Nanobody substitutions at a surface of indole-3-glycerol-phosphate synthase

The target was a protein from a hydrothermal vent metagenome, annotated as indole-3-glycerol-phosphate synthase, and the sequence used may represent a single domain. Its site combined helical surface with adjoining loops and strand. All structures and outcomes here are computed predictions, and none comes from a binding experiment.

Target sequence: MLIVGDPWIEYSGLYSIKSIDDIKRTPPNSIVLLDNISDSIEVLKYTQREGVSTALRVDDIKSAIYAHLLSVKYIISPASIAKELQSIAQNYLFDSLIMVEISDSSEIESYAKMGIDGVILPAAIKTEEDYAK

Starting nanobody sequence: EVQLVESGGGLVQPGGSLRLSCAASGYTVSTYRNGWYRQAPGKGREFVAAIKRAGILNYADSVKGRFTISRDNSKNTVYLQMNSLRAEDTAVYYCAAAYSNDLSSIYWGQGTQVTVSS

Modelled complex:
């Protein structure tokens, strides 16, 4: 299981952006974070073409399938559908990882037992003030 | 052309072990997602194990701790080590490989029979 945002484990930060132009302001090994598929389609087409790693928050199975088709690295699922999404990802041999945002490390064991690909801690989520200068 | 050939199936007693091999040609196994699926008579095909391009592993709950997926890049081969076999593991085992994200572009082997019986 992957743990993103733990101080003991190396990780790539997830940097929220609003537009393609914002990508240049993120660190070179970072992951571009997008909040929903409908606002992100053109960005995701660009990042897929250019090989930029992305994470996308999804709220249903349809959006997760589109995220896979658009080469999203981390599909960030609500906890309520994460197990079902993991099963779909396994049945279709997804390269995308099914991830859940958690509040703190006490939740890690529960998601490890569920068999999802990984978890994201709050420290991994970077704001515009964290961008490289 | 991408081709996958399974081998290593057979008849084994409960508690026994088998190692399945999936010899790949037409691609390099490390550049693809690789998986194992199985189908028992009269049932749908079910997921067994997968290895993603980055080396992340997935297992079905029914096989965790008993089965291990691995790949050997020098032999261009994916393996499924099956330990502590049970009667319910009886199925045809298929290896699969995928490169593109297109859901219709998964390549399948022809399958190898595993039978677990006393």
């Amino acid at each position: 299981m992957l743990i993103v945002g733990d101080p003991w484990i190396e990780y790539s930060g997830l940097y929220s952006i609003k537009s393609i132009d914002d990508i240049k302001r993120t660190p070179p090994n970072s992951i571009v974070l997008l909040d929903n598929i409908s606002d992100s389609i053109e960005v995701l087409k660009y990042t897929q073409r250019e090989g930029v790693s992305t994470a996308l928050r999804v709220d249903d199975i349809k959006s997760a399938i589109y995220a896979h088709l658009l080469s999203v690295k981390y599909i960030i699922s609500p906890a309520s559908i994460a197990k079902e999404l993991q099963s779909i990802a396994q049945n279709y041999l997804f390269d995308s990882l099914i991830m859940v945002e958690i509040s703190d490390s006490s939740e890690i064991e529960s998601y490890a037992k569920m068999g999802i690909d990984g978890v994201i801690l709050p420290a991994a989520i970077k704001t515009e003030e964290d961008y490289a200068k | 052309e991408v081709q996958l050939v399974e081998s290593g199936g057979g008849l084994v007693q409960p508690g026994g072990s088998l190692r399945l091999s999936c010899a790949a040609s037409g691609y390099t196994v490390s550049t693809y997602r690789n998986g194992w699926y199985r189908q028992a008579p009269g049932k749908g095909r079910e997921f067994v194990a997968a290895i993603k391009r980055a080396g992340i592993l997935n297992y079905a709950d029914s096989v965790k701790g008993r089965f291990t997926i691995s790949r050997d890049n020098s032999k261009n081969t994916v393996y499924l080590q099956m330990n502590s076999l049970r009667a319910e593991d009886t199925a045809v085992y298929y290896c699969a490989a995928a490169y593109s994200n297109d859901l219709s572009s998964i390549y399948w082997g022809q399958g190898t029979q595993v039978t677990v019986s006393s």

Residues are numbered sequentially along each chain, without an antibody scheme. Initially, the binder's Arg33 (CDR1) and its Lys52, Arg53 and Ile56 (CDR2) met the target stretch from Leu93 to Leu97. Framework residues Tyr37 and Phe47, with CDR2's Asn58, gathered around target Gln90. In CDR3, Asn101 reached target His68, Leu69 and Ser71, while Leu103 and Ile106 rested on target Tyr92. Each variant was compared with the baseline, the best design up to that point.

The first variant combined R53Y and L103A, and predicted affinity fell sharply. Arg53 had formed a salt bridge with target Asp95, whereas the neutral tyrosine contacted target Lys73 and Leu97. Ala103 no longer reached target Tyr92, and Asn101 lost its hydrogen bond to the target's His68 backbone. A new salt bridge from Lys52 to target Asp117 apparently did not compensate.

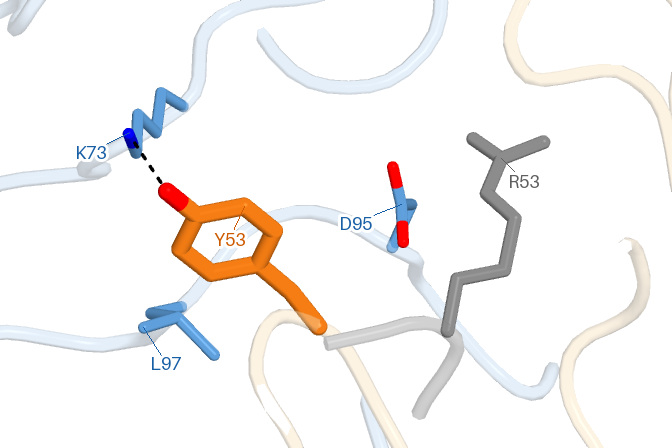
R53Y near target Lys73, Asp95 and Leu97, with the old binder laid onto the new pose; in close-ups the old side chain is gray, the new one orange and target residues blue. Here and below, any dashes link polar atoms that lie close in one sampled model; some don't hold up in repeat predictions, and the text doesn't count them.

With R33N and S104G, the modelled interface improved, and this became the baseline. Arg33 had hydrogen-bonded to the target's Leu93 backbone; the shorter asparagine bonded to Asp95 instead, still touching both residues. CDR3 position 104 had no lasting contact either way. Nearby, Ala98 gained packing on target Leu93 and Leu103 on His68, although the backbones of Arg53 and Asn101 lost hydrogen bonds. Glycine may have let CDR3 settle differently, but neither substitution was tested alone.

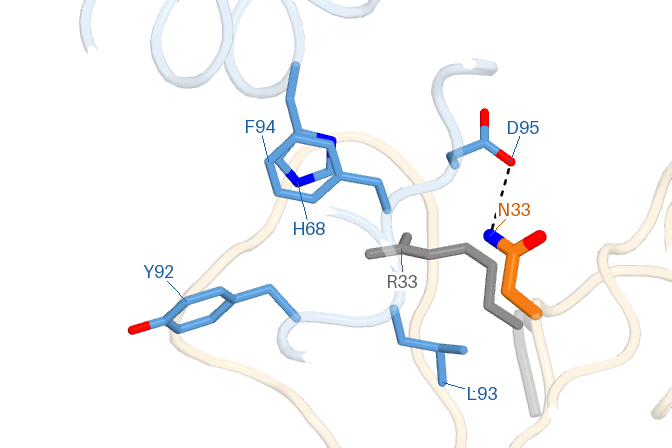
R33N with target His68 and Tyr92 through Asp95.

Next came Y32W, N33R, A54S and I56F, and predicted affinity increased, so these were carried forward alongside Gly104. The return of Arg33 restored its bond to the target's Leu93 backbone, and the other contact changes just described largely reversed. Ile56 had touched only target Leu97, while the broader phenylalanine ring also reached Asp117. Positions 32 and 54 made no persistent contact before or after. The added aromatic coverage is a plausible contributor, though credit belongs to the set.

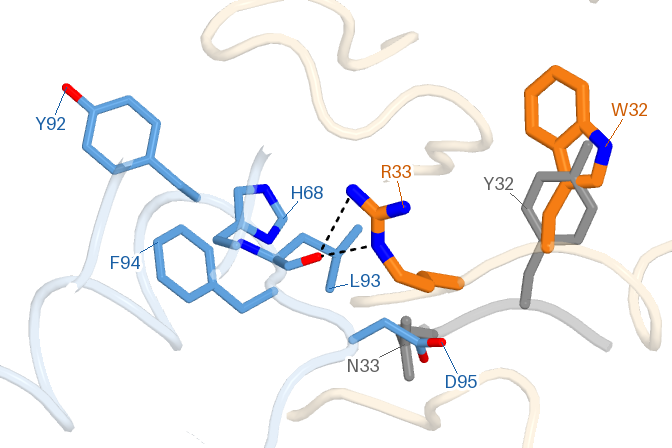
N33R and Y32W with target His68 and Tyr92 through Asp95.

G104S with I106G was far inferior by the score. No reliable binding pose emerged, leaving the new contacts unknown. Ile106 had supplied a branched hydrophobic surface against target Tyr92, which glycine cannot offer. Since the starting design docked with Ser104, the loss of isoleucine seems the likelier cause.

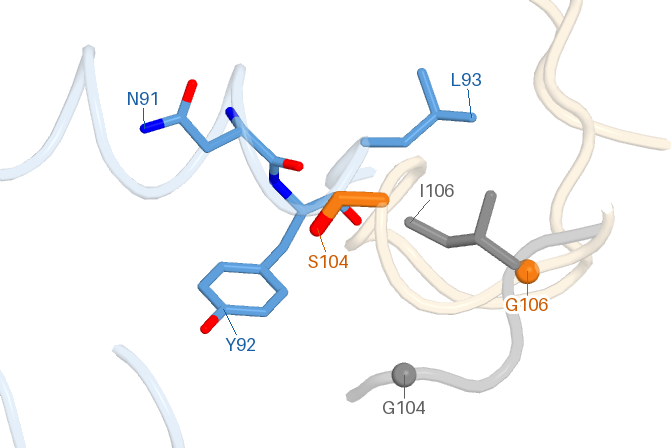
I106G and G104S, laid onto the earlier pose, with target Asn91, Tyr92 and Leu93.

A variant carrying G35L, N101L, L103Y and I106L was predicted to bind much more weakly. Its placement on the target was uncertain. Gly35 in CDR1 had only grazed target Leu93, and leucine there might have crowded the interface. Leu101 also lacked the amide that had bonded to target His68 and Ser71, while both residues resting on Tyr92 changed shape.

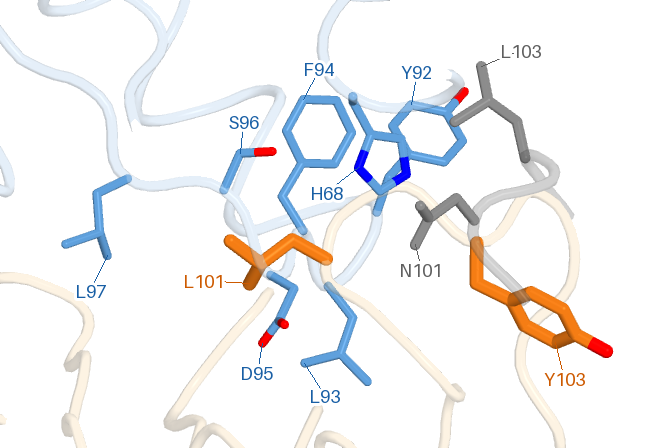
N101L and L103Y, laid onto the earlier pose, with target His68 and Tyr92 through Leu97.

On introducing N58Q and N101I, the modelled interface deteriorated markedly. Gln58 preserved asparagine's packing on target Gln90 and its hydrogen bond to Asp117. Ile101 kept a bond to target His68 through its own main chain and still touched Leu69, but its nonpolar side chain could not bond to Ser71 or the His68 backbone. That loss looks the more likely explanation, although Tyr37 also stopped packing against target Asn91.

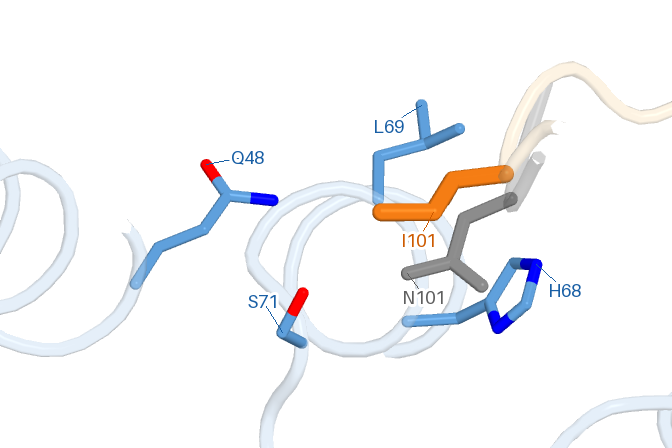
N101I with target Gln48, His68, Leu69 and Ser71.

Predicted affinity decreased steeply with N58F and L103W. The complex could not be modelled with confidence. Phenylalanine cannot reproduce the hydrogen bond from Asn58 to target Asp117, and tryptophan may have been too bulky for leucine's place beside Tyr92. Either could have disturbed docking.

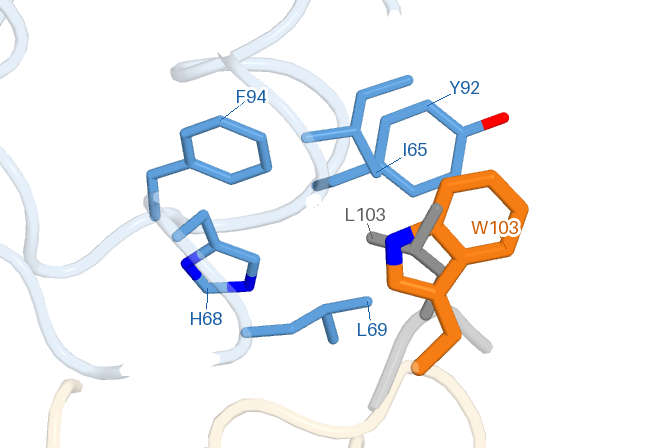
L103W with target Ile65, His68, Leu69, Tyr92 and Phe94.

The CDR2 pair A50L and Y59W left predicted affinity about level, and neither was retained. Leu50 packed against target Leu93, which alanine had only brushed, and the binder's Tyr37, Ala98 and Ile106 also closed on that leucine. Trp59, like the tyrosine before it, scarcely touched target Gln90. The contacts do not explain why this extra hydrophobic packing brought no gain.

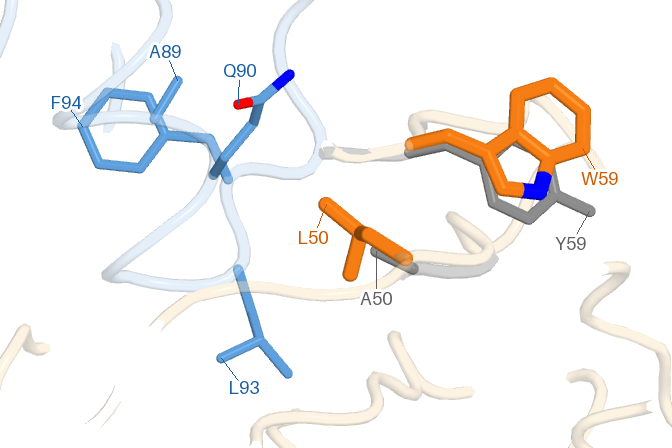
A50L and Y59W with target Ala89, Gln90, Leu93 and Phe94.

When A50D was paired with N101S, predicted affinity fell a long way. Asp50 made fuller contact than alanine with target Leu93, but placed a charge against a hydrophobic side chain, which is usually costly. Ser101 held none of asparagine's contacts with target His68, Leu69 and Ser71, perhaps because it was too short.

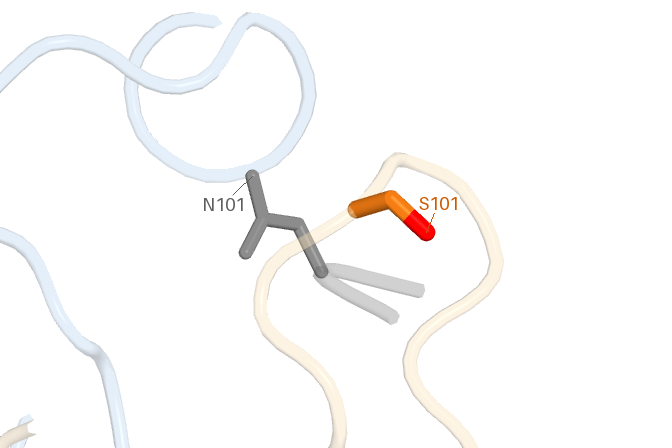
N101S, with the old binder laid onto the new pose and no target residue close enough to draw.

R53T, N58H, L103R and I106F together scored far below the baseline. No trustworthy pose was obtained. The substitutions altered Arg53's packing partner role at target Asp95, the amide bonded to Asp117, and both aliphatic residues on Tyr92, one of which became charged. With so much changed, no individual cause could be identified.

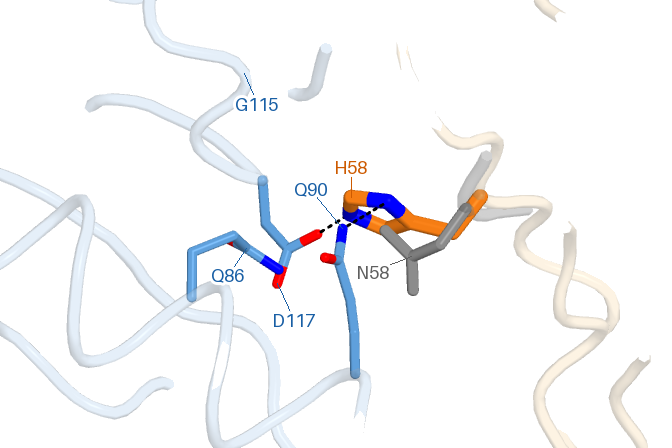
N58H with target Gln86, Gln90, Gly115 and Asp117.

Combining A98M and N101S gave a design predicted to bind far more weakly. Methionine in CDR3 turned alanine's glancing contact with target Leu93 into real packing, but Ser101 again had no stable hold on the target. The same loss alongside two different partner substitutions suggests that serine was the main problem.

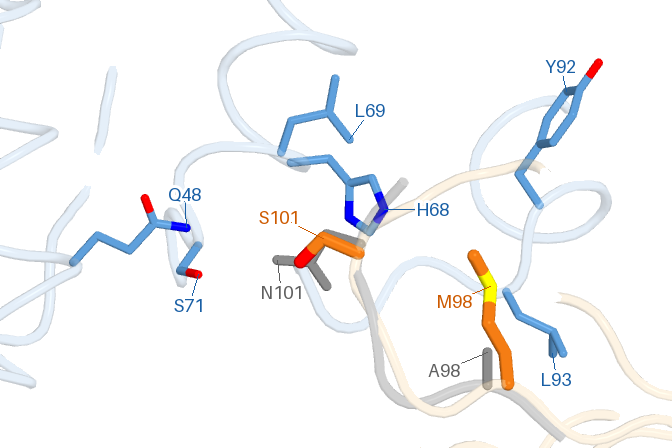
N101S and A98M with target Gln48, His68, Leu69, Ser71, Tyr92 and Leu93.

With K52Y, R53H, A96L and N101T, predicted affinity dropped heavily, and docking was too uncertain to interpret. Lys52 had bonded to the target's Phe94 backbone and, like Arg53, lain against the acidic Asp95. Replacing both probably removed favorable positive charge. Meanwhile, leucine added bulk where the binder's Ala96 had just skimmed target Leu93, and threonine removed the Asn101 amide.

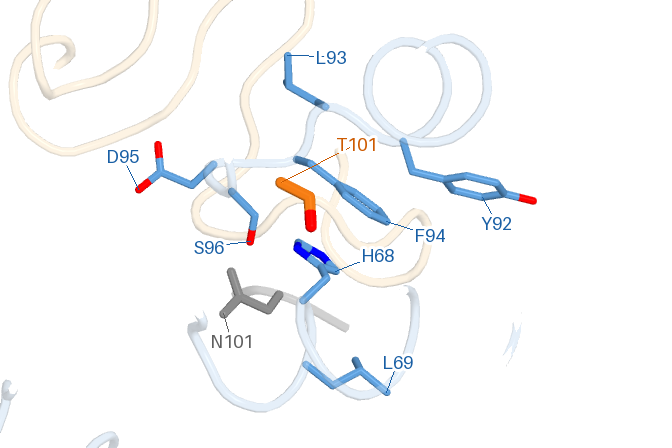
N101T, laid onto the earlier pose, with target His68, Leu69 and Tyr92 through Ser96.

N101V with L103I was inferior by the score, a plain but more moderate decline. Ile103 kept leucine's packing on target Tyr92. Val101 retained contact with target His68 and Leu69, including its own main-chain hydrogen bond, but lost the side-chain bonds to Ser71 and the His68 backbone. Valine thus seemed to fill the space without supplying the polar chemistry.

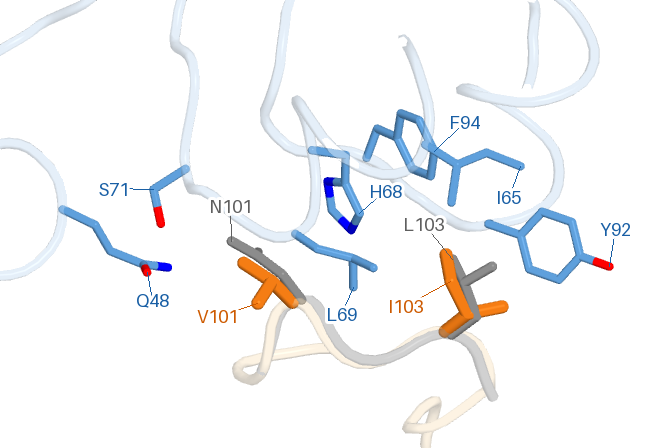
N101V and L103I with target Gln48, Ile65, His68, Leu69, Ser71, Tyr92 and Phe94.

The modelled interface deteriorated greatly with N101K and G104R. Lys101 still bonded to target Ser71 and, through its main chain, to His68, but lost asparagine's packing on His68 and its bond to that residue's backbone. Arg104, like glycine, found no steady partner. A bond to Ser71 alone may therefore be insufficient, although replacing glycine could also have strained the loop.

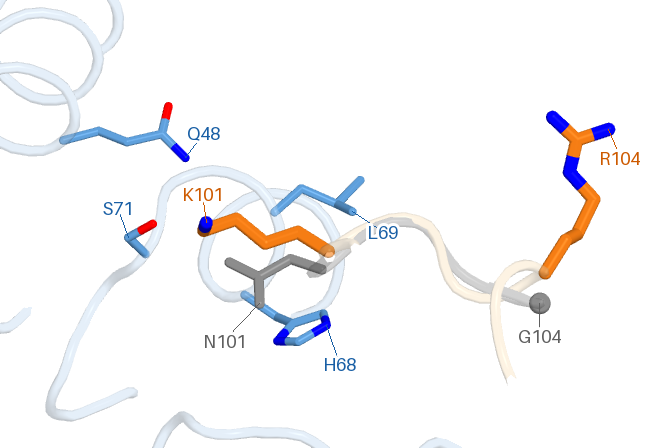
N101K and G104R with target Gln48, His68, Leu69 and Ser71.

For N34A, K52D, D102W and G104A, predicted affinity decreased severely, and no dependable pose was found. Aspartate at position 52 would face target Asp95 with a like charge and could not donate lysine's hydrogen bond to the Phe94 backbone. The binder's Asn34 and Asp102 had only lightly touched target Leu93 and Leu69, respectively, and Gly104 had no steady contact, but changing them could have reshaped the loops.

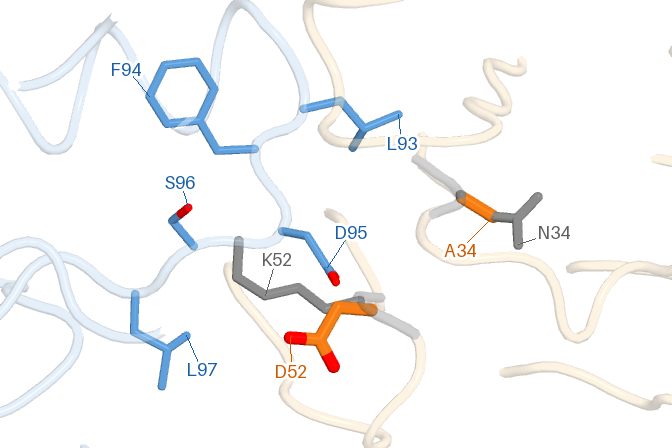
K52D and N34A, laid onto the earlier pose, with target Leu93 through Leu97.

The best design overall was therefore the third variant, which differed from the start by Y32W, A54S, I56F and S104G. It was predicted to bind much more tightly than the starting nanobody, with a confidently modelled interface.

Final nanobody sequence: EVQLVESGGGLVQPGGSLRLSCAASGYTVSTWRNGWYRQAPGKGREFVAAIKRSGFLNYADSVKGRFTISRDNSKNTVYLQMNSLRAEDTAVYYCAAAYSNDLGSIYWGQGTQVTVSS

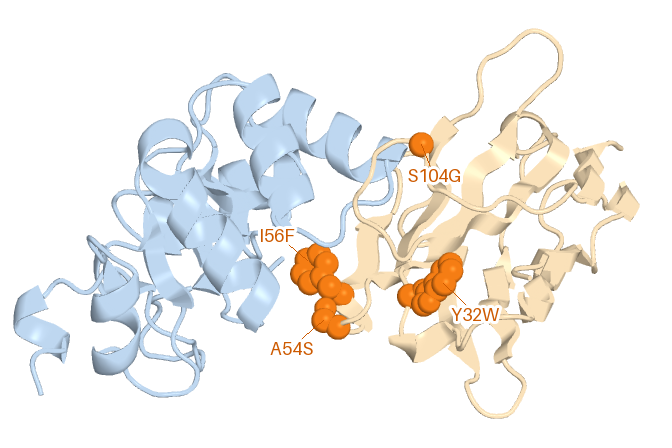
The final complex, with the target pale blue, the binder pale orange and side chains that differ from the start as orange spheres.

The predictions favor a binder that offers hydrogen bonds to this target's exposed backbone, supported by moderately sized hydrophobic groups. Asparagine at binder position 101 had the strongest support: its compact amide engaged target Ser71 and the His68 backbone, and every variant replacing it fared worse, though always with other substitutions present. Along the target's Leu93 to Leu97 stretch, the favored arrangement had basic Lys52 and Arg53 beside Asp95, arginine at 33, where asparagine was also tolerated, and aromatic Phe56 across Leu97 and Asp117. An amide at 58 suited target Gln90 and Asp117, next to framework Tyr37 and Phe47, which were never varied. Aliphatic Leu103 and Ile106 suited target Tyr92, with Gly104 between them.

The predictions argue against acidic side chains near target Asp95 or Leu93, and against combinations that strip away or greatly enlarge the residues on Tyr92. Extra packing on Leu93 brought no evident benefit, and did not make up for losing the Asn101 contacts.